The target was an ABM domain-containing protein from Chloroflexota.

Target sequence: MICYTTTFLAVPGFEKEVMTILREHVKQSKKEQGLIASQAYRSETEPRRFFVYHVFTDSADNDVRRATKFYGEYILASLHGMFDTESLLMDRYQPITEVDSRHLKTTGA

Starting binder sequence: SLEKKLDEVVKEWKKIEKDEKDAKKRVLKRHKLVLDFTDEIEEAYSDASKEEYADARDDQFEALNERLK

In silico complex, binder last:
Amino acid sequence: MICYTTTFLAVPGFEKEVMTILREHVKQSKKEQGLIASQAYRSETEPRRFFVYHVFTDSADNDVRRATKFYGEYILASLHGMFDTESLLMDRYQPITEVDSRHLKTTGA
Amino acid sequence: SLEKKLDEVVKEWKKIEKDEKDAKKRVLKRHKLVLDFTDEIEEAYSDASKEEYADARDDQFEALNERLK
Repeated sequence: MICYTTTFLAVPGFEKEVMTILREHVKQSKKEQGLIASQAYRSETEPRRFFVYHVFTDSADNDVRRATKFYGEYILASLHGMFDTESLLMDRYQPITEVDSRHLKTTGA
Repeated sequence: SLEKKLDEVVKEWKKIEKDEKDAKKRVLKRHKLVLDFTDEIEEAYSDASKEEYADARDDQFEALNERLK
């Protein structure tokens, strides 16, 4: 399992357009082979800053490389002229923890 | 063909850049054009393996980005 992250600053005044594009991108990405989860966020303290992540089912190099390349190319083509290219940061993370189980607490009813 | 569709996408992109004066509308029109092109690639490779589709998609967007420089 691997998480690919992207963060960038939108060009001033295009924040709503970036949100529209990212909503569609996340929707489209759910069709990708091996994708477990994806979300896009807008910073509360830097309203022009956006953060997107994708989590893939395995670390199979081919699937992860292809999804990462498509994501970068799609983002670059779709967001052309709408983000500060010098602000773009992309990274890859391995999971440290998993939250799969809910804690059951004994309650006196 | 996808090569013909790529030519059409490039031409429409340049037309949007020239004709649409509203910067926000221009960006959204380009985005829709990219989405429509993605759909065409997916359709053209609907019978292919997912790996073949992914390779074709990557090649098409690499070509598009090169043509738009």

All structures and effects on binding described here were predicted by computation, and none was measured.

## Val27 to Tyr

The predicted outcome of mutating binder Val27 to Tyr was a large loss in engagement of the target. From the binder's second helix, the valine had rested against target Phe14 and Met82. The mutant could not be placed reliably on the target, so its contacts were unknown. A site suited to a small, branched side chain may have lacked room for a phenol ring. The starting design remained the parent.

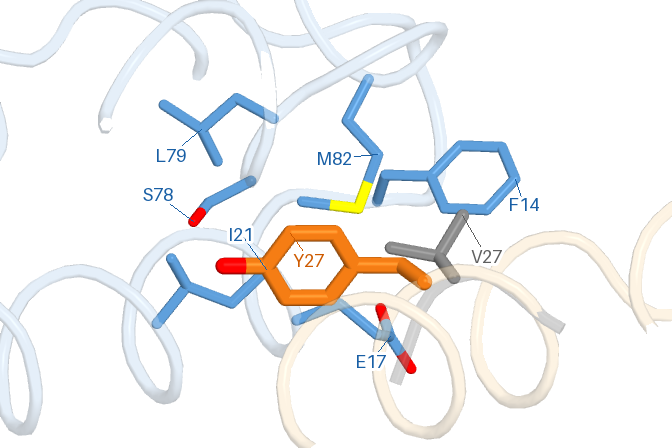
Val27 to Tyr laid onto the parent's pose near target Phe14 and Met82, with the old side chain gray, the new one orange and target residues blue. Throughout, dashed lines are the polar contacts of just the one model drawn; only those that persist from model to model count as bonds in the text.

## Thr38 to Trp

The Thr38 to Trp mutant looked like an improvement in predicted binding. Farther along the second helix, the threonine had only grazed target Phe70 and Tyr74. Tryptophan lay against both rings and also reached target Gln28. Its broad indole probably covered an aromatic surface that the short threonine had left largely unused. This mutant became the parent.

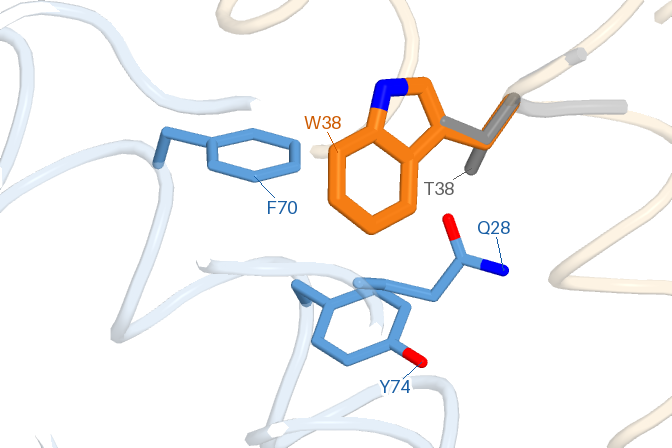
Thr38 to Trp, with target Gln28, Phe70 and Tyr74.

## Val27 to Met

The Val27 to Met mutation compromised predicted affinity for the target. Methionine kept the valine's contacts with target Phe14 and Met82 and added one with Gly81, yet the longer reach brought no benefit. Taken with the tyrosine result, this suggested that the site preferred a compact side chain. Val27 was retained.

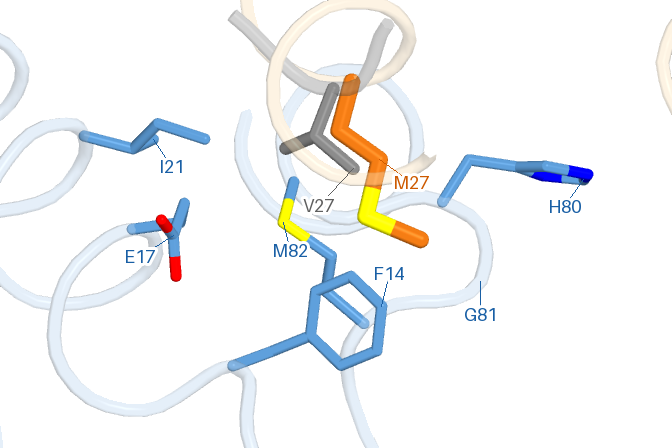
Val27 to Met, with target Phe14, Gly81 and Met82.

## Asp55 to Glu

The Asp55 to Glu variant was expected to leave the binder about as able to bind the target. In the parent, this third-helix aspartate made only marginal contact with target Arg66. Glutamate carried the same charge on a longer arm but found no lasting partner. Little appeared to have been given up, and the parent was unchanged.

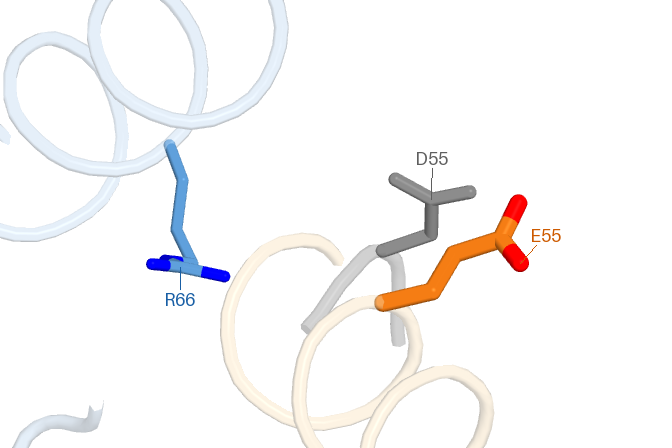
Asp55 to Glu, with target Arg66.

## His31 to Asn

Relative to the parent, the His31 to Asn mutant was predicted to bind far worse. In the middle of the second helix, the histidine had nestled among target Ile21, Glu24 and Ser78 and formed a hydrogen bond with Tyr74. No dependable complex was obtained with asparagine. An amide can form hydrogen bonds too, but it probably could not replace the bulk and flat face of the ring. The mutation was discarded.

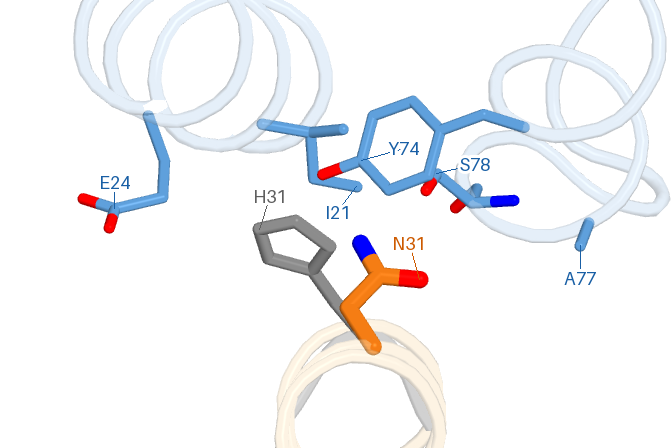
His31 to Asn laid onto the parent's pose, with target Ile21, Glu24, Tyr74 and Ser78.

## Phe61 to Ser and Glu62 to Met

Mutating Phe61 to Ser and Glu62 to Met together resulted in a loss of predicted binding. On the third helix, Phe61 had lain against target Phe70, Glu73 and Tyr74, whereas serine merely brushed Glu73. Glu62 had formed a salt bridge with target Lys69 while sitting against the like-charged Glu73; methionine made no persistent contact.

Elsewhere, binder Trp38 lost touch with target Gln28, and binder Asn65 lost its hydrogen bonds to the backbone of target Glu73 and Ala77. Removal of the aromatic ring was a plausible cause of the decline, but the two mutations could not be judged separately. Neither was kept.

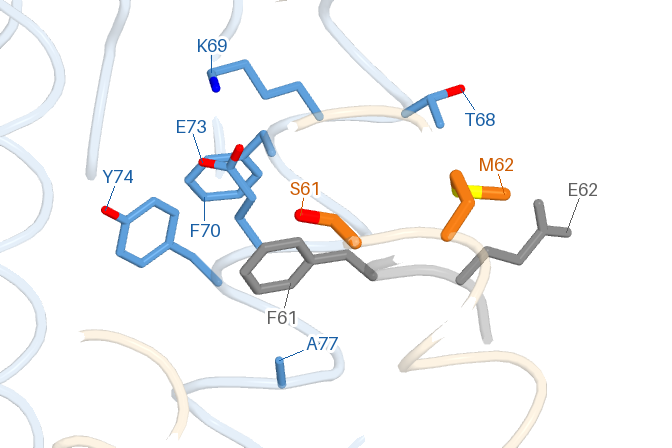
Phe61 to Ser and Glu62 to Met, with target Lys69, Phe70, Glu73 and Tyr74.

## His31 to Pro

The His31 to Pro mutant looked like a large step backward in the predictions. It lacked the ring that had met target Ile21, Glu24, Tyr74 and Ser78, and like the asparagine mutant it had no reliable bound position. Proline also has no backbone amide hydrogen and may have distorted the middle of the helix. The parent kept its histidine.

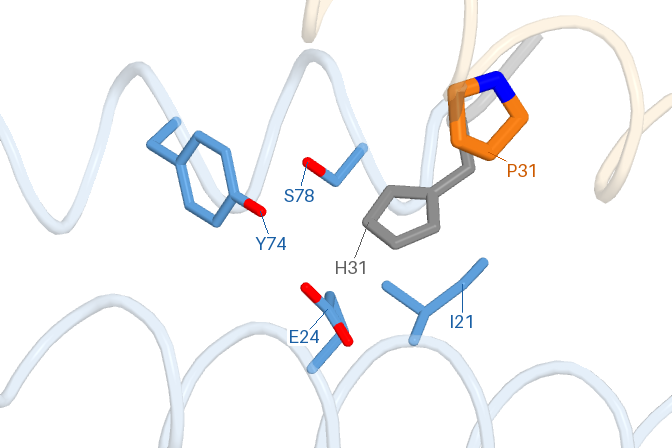
His31 to Pro laid onto the parent's pose, with target Ile21, Glu24, Tyr74 and Ser78.

## Leu35 to Phe

The Leu35 to Phe mutation spared predicted affinity for the target. The second-helix leucine had touched target Glu24 and Tyr74. Phenylalanine kept Glu24 but exchanged Tyr74 for Gln28, while binder Asp39 gained a salt bridge with target Lys31. These changes appeared to balance, and the mutation was not adopted.

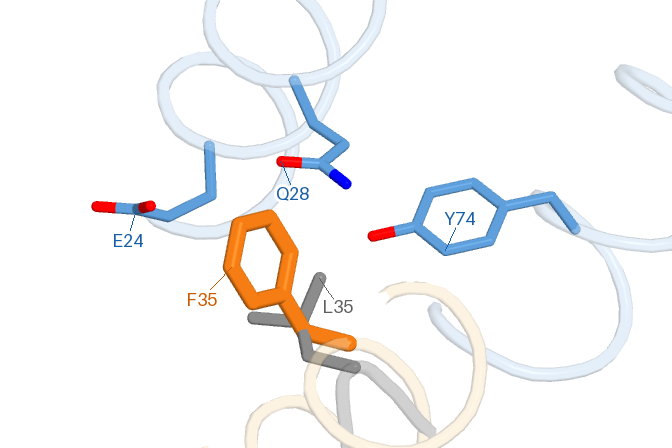
Leu35 to Phe, with target Glu24, Gln28 and Tyr74.

## Val34 to Ile

The Val34 to Ile variant was predicted to be about as capable of binding as the parent. Both side chains met target Tyr74 and Ala77 from the second helix. Isoleucine preserved the branched, nonpolar character of valine, and its extra carbon reached no new partner. Valine stayed.

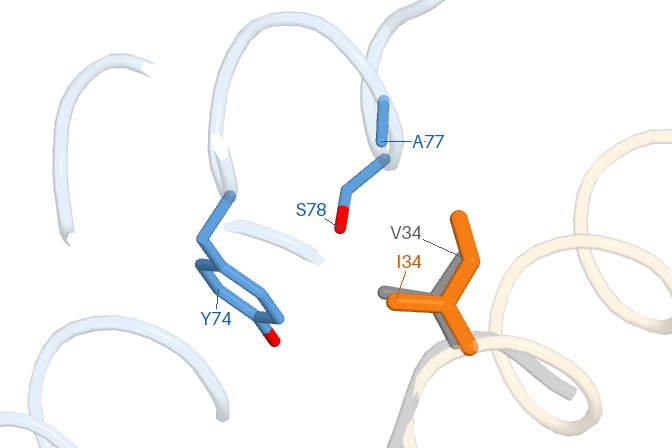
Val34 to Ile, with target Tyr74, Ala77 and Ser78.

## Asp58 to Ser and Asn65 to Ser

Compared with the parent, the mutant combining Asp58 to Ser and Asn65 to Ser was expected to bind about the same. Both positions lay on the third helix. Ser58 kept the aspartate's contact with target Lys69 and added a hydrogen bond to the backbone of Arg66, a residue that binder Asp55 now also lay against.

Asn65 had touched target Leu76 and Ala77 and formed hydrogen bonds with Glu73 and the backbone of Glu73 and Ala77. The shorter Ser65 retained only a hydrogen bond with Glu73. A gain at one position may have offset a loss at the other, although both could have been neutral. The pair was not carried forward.

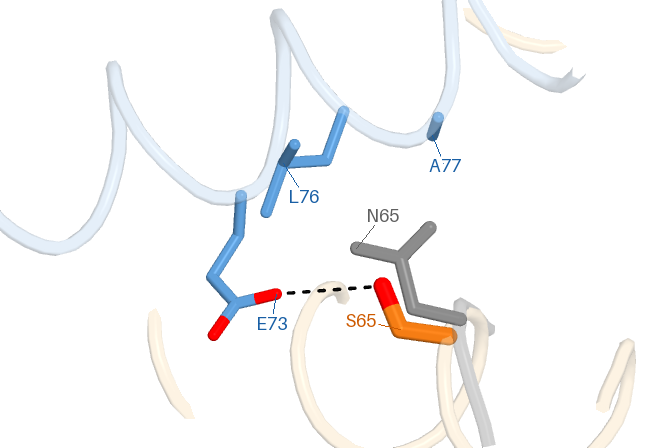
Asn65 to Ser, with target Glu73, Leu76 and Ala77.

## Trp13 to Asn

The outcome of Trp13 to Asn was essentially no change in predicted engagement. The tryptophan had reached from the first helix to target His80, whereas asparagine made no stable contact, and the binder shifted on the target. Binder Ala23 lost target Phe14, and binder Lys24 lost Gly13 and Glu17. In exchange, binder Val27, Leu28 and His31 gained target Gly81, Phe14 and Glu17, respectively. This rearrangement may have compensated for the missing indole. The parent was retained.

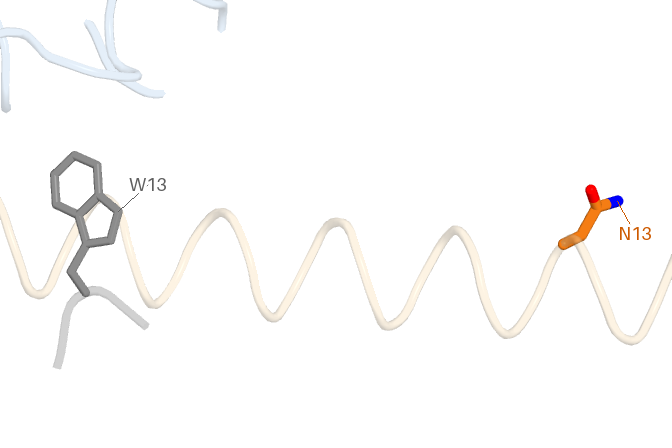
Trp13 to Asn with the parent laid onto the new pose, where no target residue was close enough to be drawn.

## Val34 to Leu

The Val34 to Leu mutant looked equivalent to the parent in predicted binding. Leucine kept target Ala77 but traded Tyr74 for Ser78, and binder Asn65 lost its hydrogen bond to the Ala77 backbone. Position 34 thus seemed to accept aliphatic side chains of several shapes. With no advantage apparent, valine again stayed.

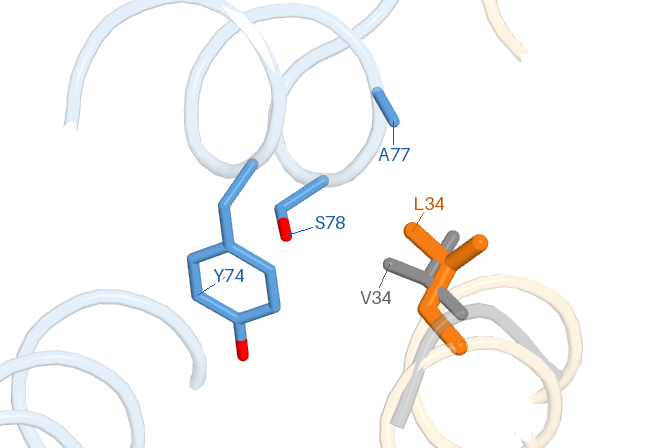
Val34 to Leu, with target Tyr74, Ala77 and Ser78.

## Ala23 to Lys

The Ala23 to Lys mutation left computed affinity about where it had been. Near the start of the second helix, alanine and lysine each touched target Phe14 alone. The hydrocarbon portion of lysine could presumably stand in for the methyl group, while its charge found no partner on the target. The mutation was not kept.

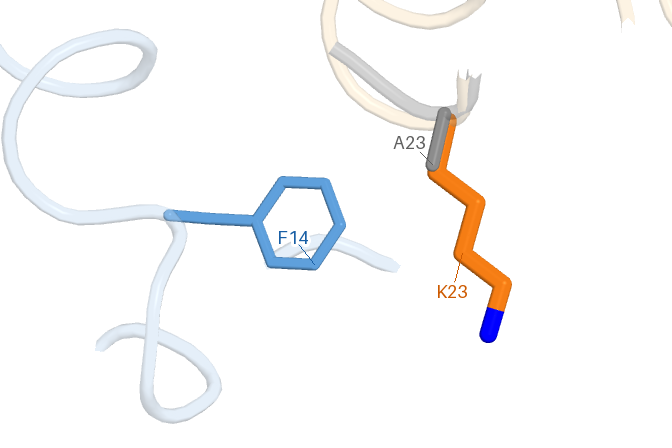
Ala23 to Lys, with target Phe14.

## Lys50 to Asn

The Lys50 to Asn variant was modelled as no more or less able to bind the target. The third-helix lysine had made only glancing contact with target Gln33. Asparagine instead met target Asp63 and Ala67, but the binder as a whole took a different pose, so these contacts could not be read as a purely local effect. The parent was unchanged.

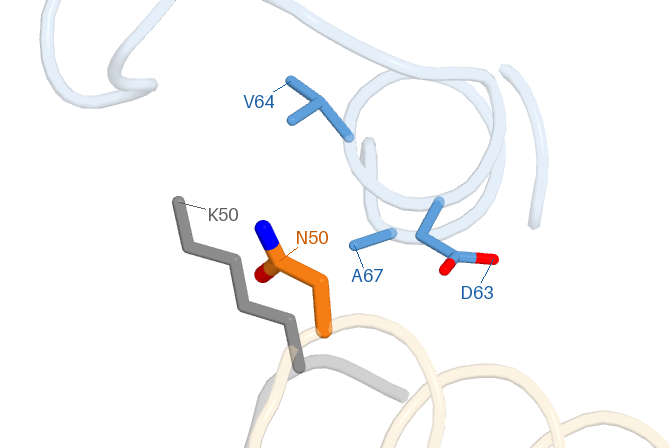
Lys50 to Asn with the parent laid onto the new pose, showing target Asp63, Val64 and Ala67.

## Leu35 to Ile and Glu51 to Asp

Relative to the parent, the mutant combining Leu35 to Ile and Glu51 to Asp was predicted to bind much the same. Ile35 kept target Tyr74 and exchanged Glu24 for Gln28, which also gained a hydrogen bond with binder Asp39. On the third helix, Asp51 formed a salt bridge with target Arg66 but, like the glutamate, remained near the like-charged Asp63. The added polar contacts brought no net benefit, perhaps because they had to compete with water. Neither mutation was adopted.

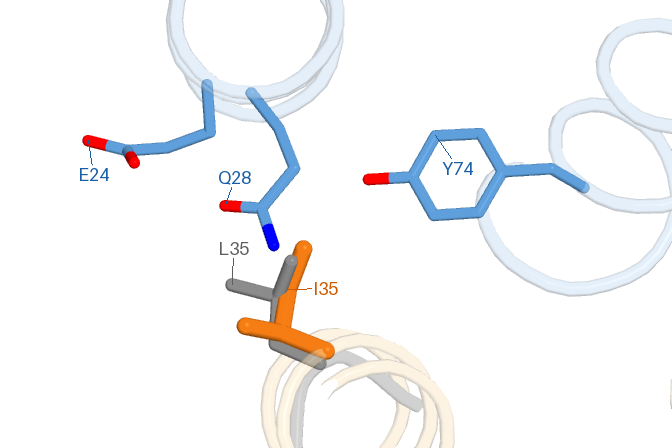
Leu35 to Ile, with target Glu24, Gln28 and Tyr74.

## Ala23 to Pro and His31 to Phe

The combined outcome of Ala23 to Pro and His31 to Phe was an improvement in predicted engagement. Pro23 kept the contact with target Phe14 and sat near the beginning of its helix, where proline is generally easier to accommodate. Phe31 preserved the histidine's contacts with target Ile21, Glu24 and Ser78 but gave up the hydrogen bond to Tyr74.

Set beside the asparagine and proline results at position 31, this suggested that an aromatic ring mattered more there than the hydrogen bond. The gain itself could not be assigned to either mutation alone. The double mutant became the parent.

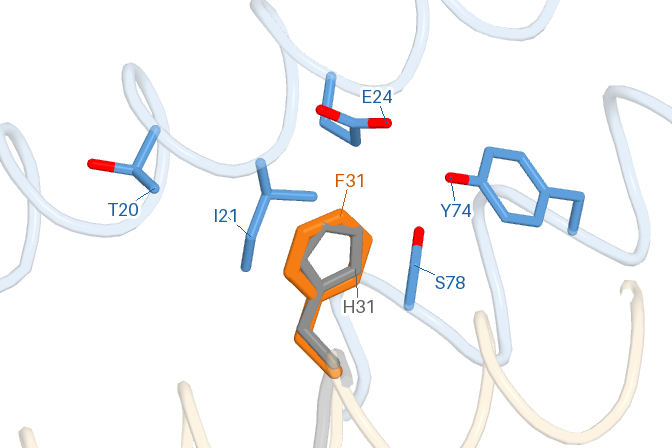
His31 to Phe, with target Ile21, Glu24, Tyr74 and Ser78.

## Glu62 to Lys

The Glu62 to Lys mutant looked like a step forward in predicted binding. Glutamate had been caught between attraction to target Lys69 and repulsion from target Glu73. Lysine reversed this arrangement, lying against Glu73 while bringing a like charge near Lys69, and binder Glu51 gained contact with target Arg66. Relieving the repulsion from Glu73 may have outweighed the lost salt bridge, although the contacts alone did not settle the balance. Lys62 was carried forward.

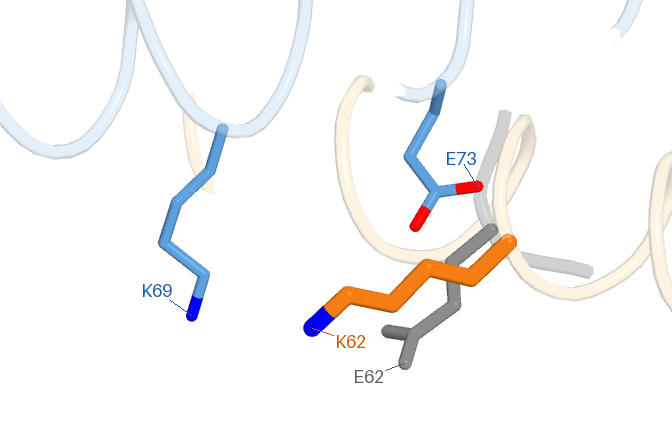
Glu62 to Lys, with target Lys69 and Glu73.

## Asp58 to Ser

The Asp58 to Ser mutation boosted predicted affinity for the target. In this parent, the aspartate only skirted target Lys69, Phe70 and Glu73. Serine settled against Lys69 and Phe70 and formed a hydrogen bond with the Phe70 backbone. Binder Lys62 was no longer close to target Lys69, although binder Glu42 lost a salt bridge with target Lys31.

A small, neutral hydroxyl side chain probably fitted more closely here than a carboxylate. The same mutation had brought no net gain when paired with Asn65 to Ser, but that was in an earlier parent, so either the partner mutation or the background could have masked it. This time it was kept.

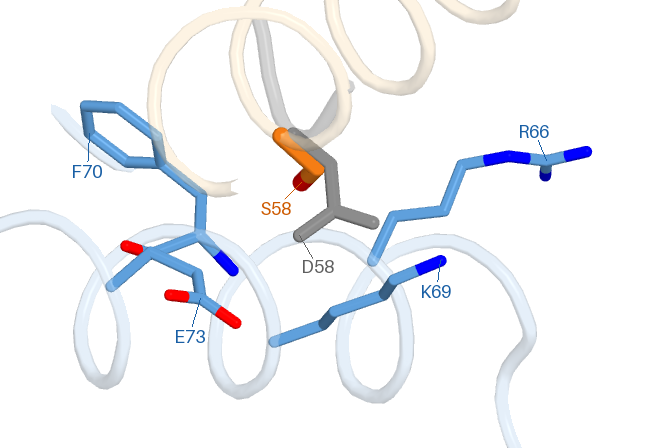
Asp58 to Ser, with target Lys69, Phe70 and Glu73.

## What the predictions favored

The best design carried Ala23 to Pro, His31 to Phe, Thr38 to Trp, Asp58 to Ser and Glu62 to Lys. It was predicted to bind far better than the starting design, with a confidently modelled interface.

Final binder sequence: SLEKKLDEVVKEWKKIEKDEKDPKKRVLKRFKLVLDFWDEIEEAYSDASKEEYADARSDQFKALNERLK

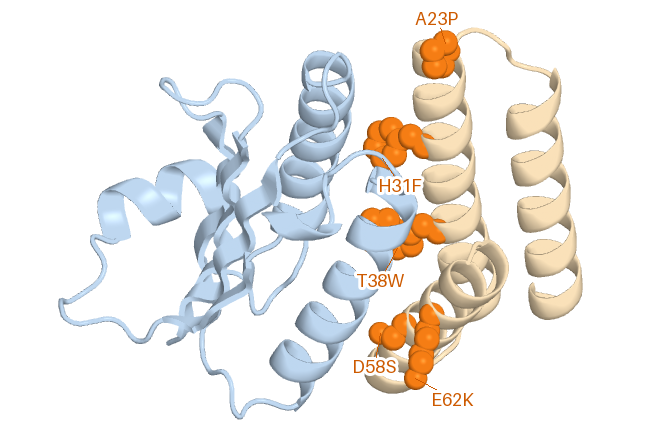
The final complex, with the target pale blue, the binder pale orange and the side chains that differed from the start shown as orange spheres.

The predictions favored nonpolar and aromatic side chains along the binder's second helix. Position 27 did best with a compact valine against target Phe14 and Met82. Position 31 appeared to need an aromatic ring against target Ile21, Glu24 and Ser78. Position 38 benefited from tryptophan, which finally spanned target Gln28, Phe70, Tyr71 and Tyr74. Binder Phe61 met the same aromatic patch from the third helix, although its contribution was never isolated.

Around that patch, the favored residues were a small, neutral serine at binder position 58, within reach of the target backbone, and a lysine at 62 beside target Glu73. Binder positions 34 and 35 accepted the other hydrophobic residues tried, and single mutations at 13, 23, 50 and 55 made little predicted difference. The changes to avoid were larger side chains at 27, small or helix-breaking residues at 31, and the joint replacement of Phe61 and Glu62 by serine and methionine.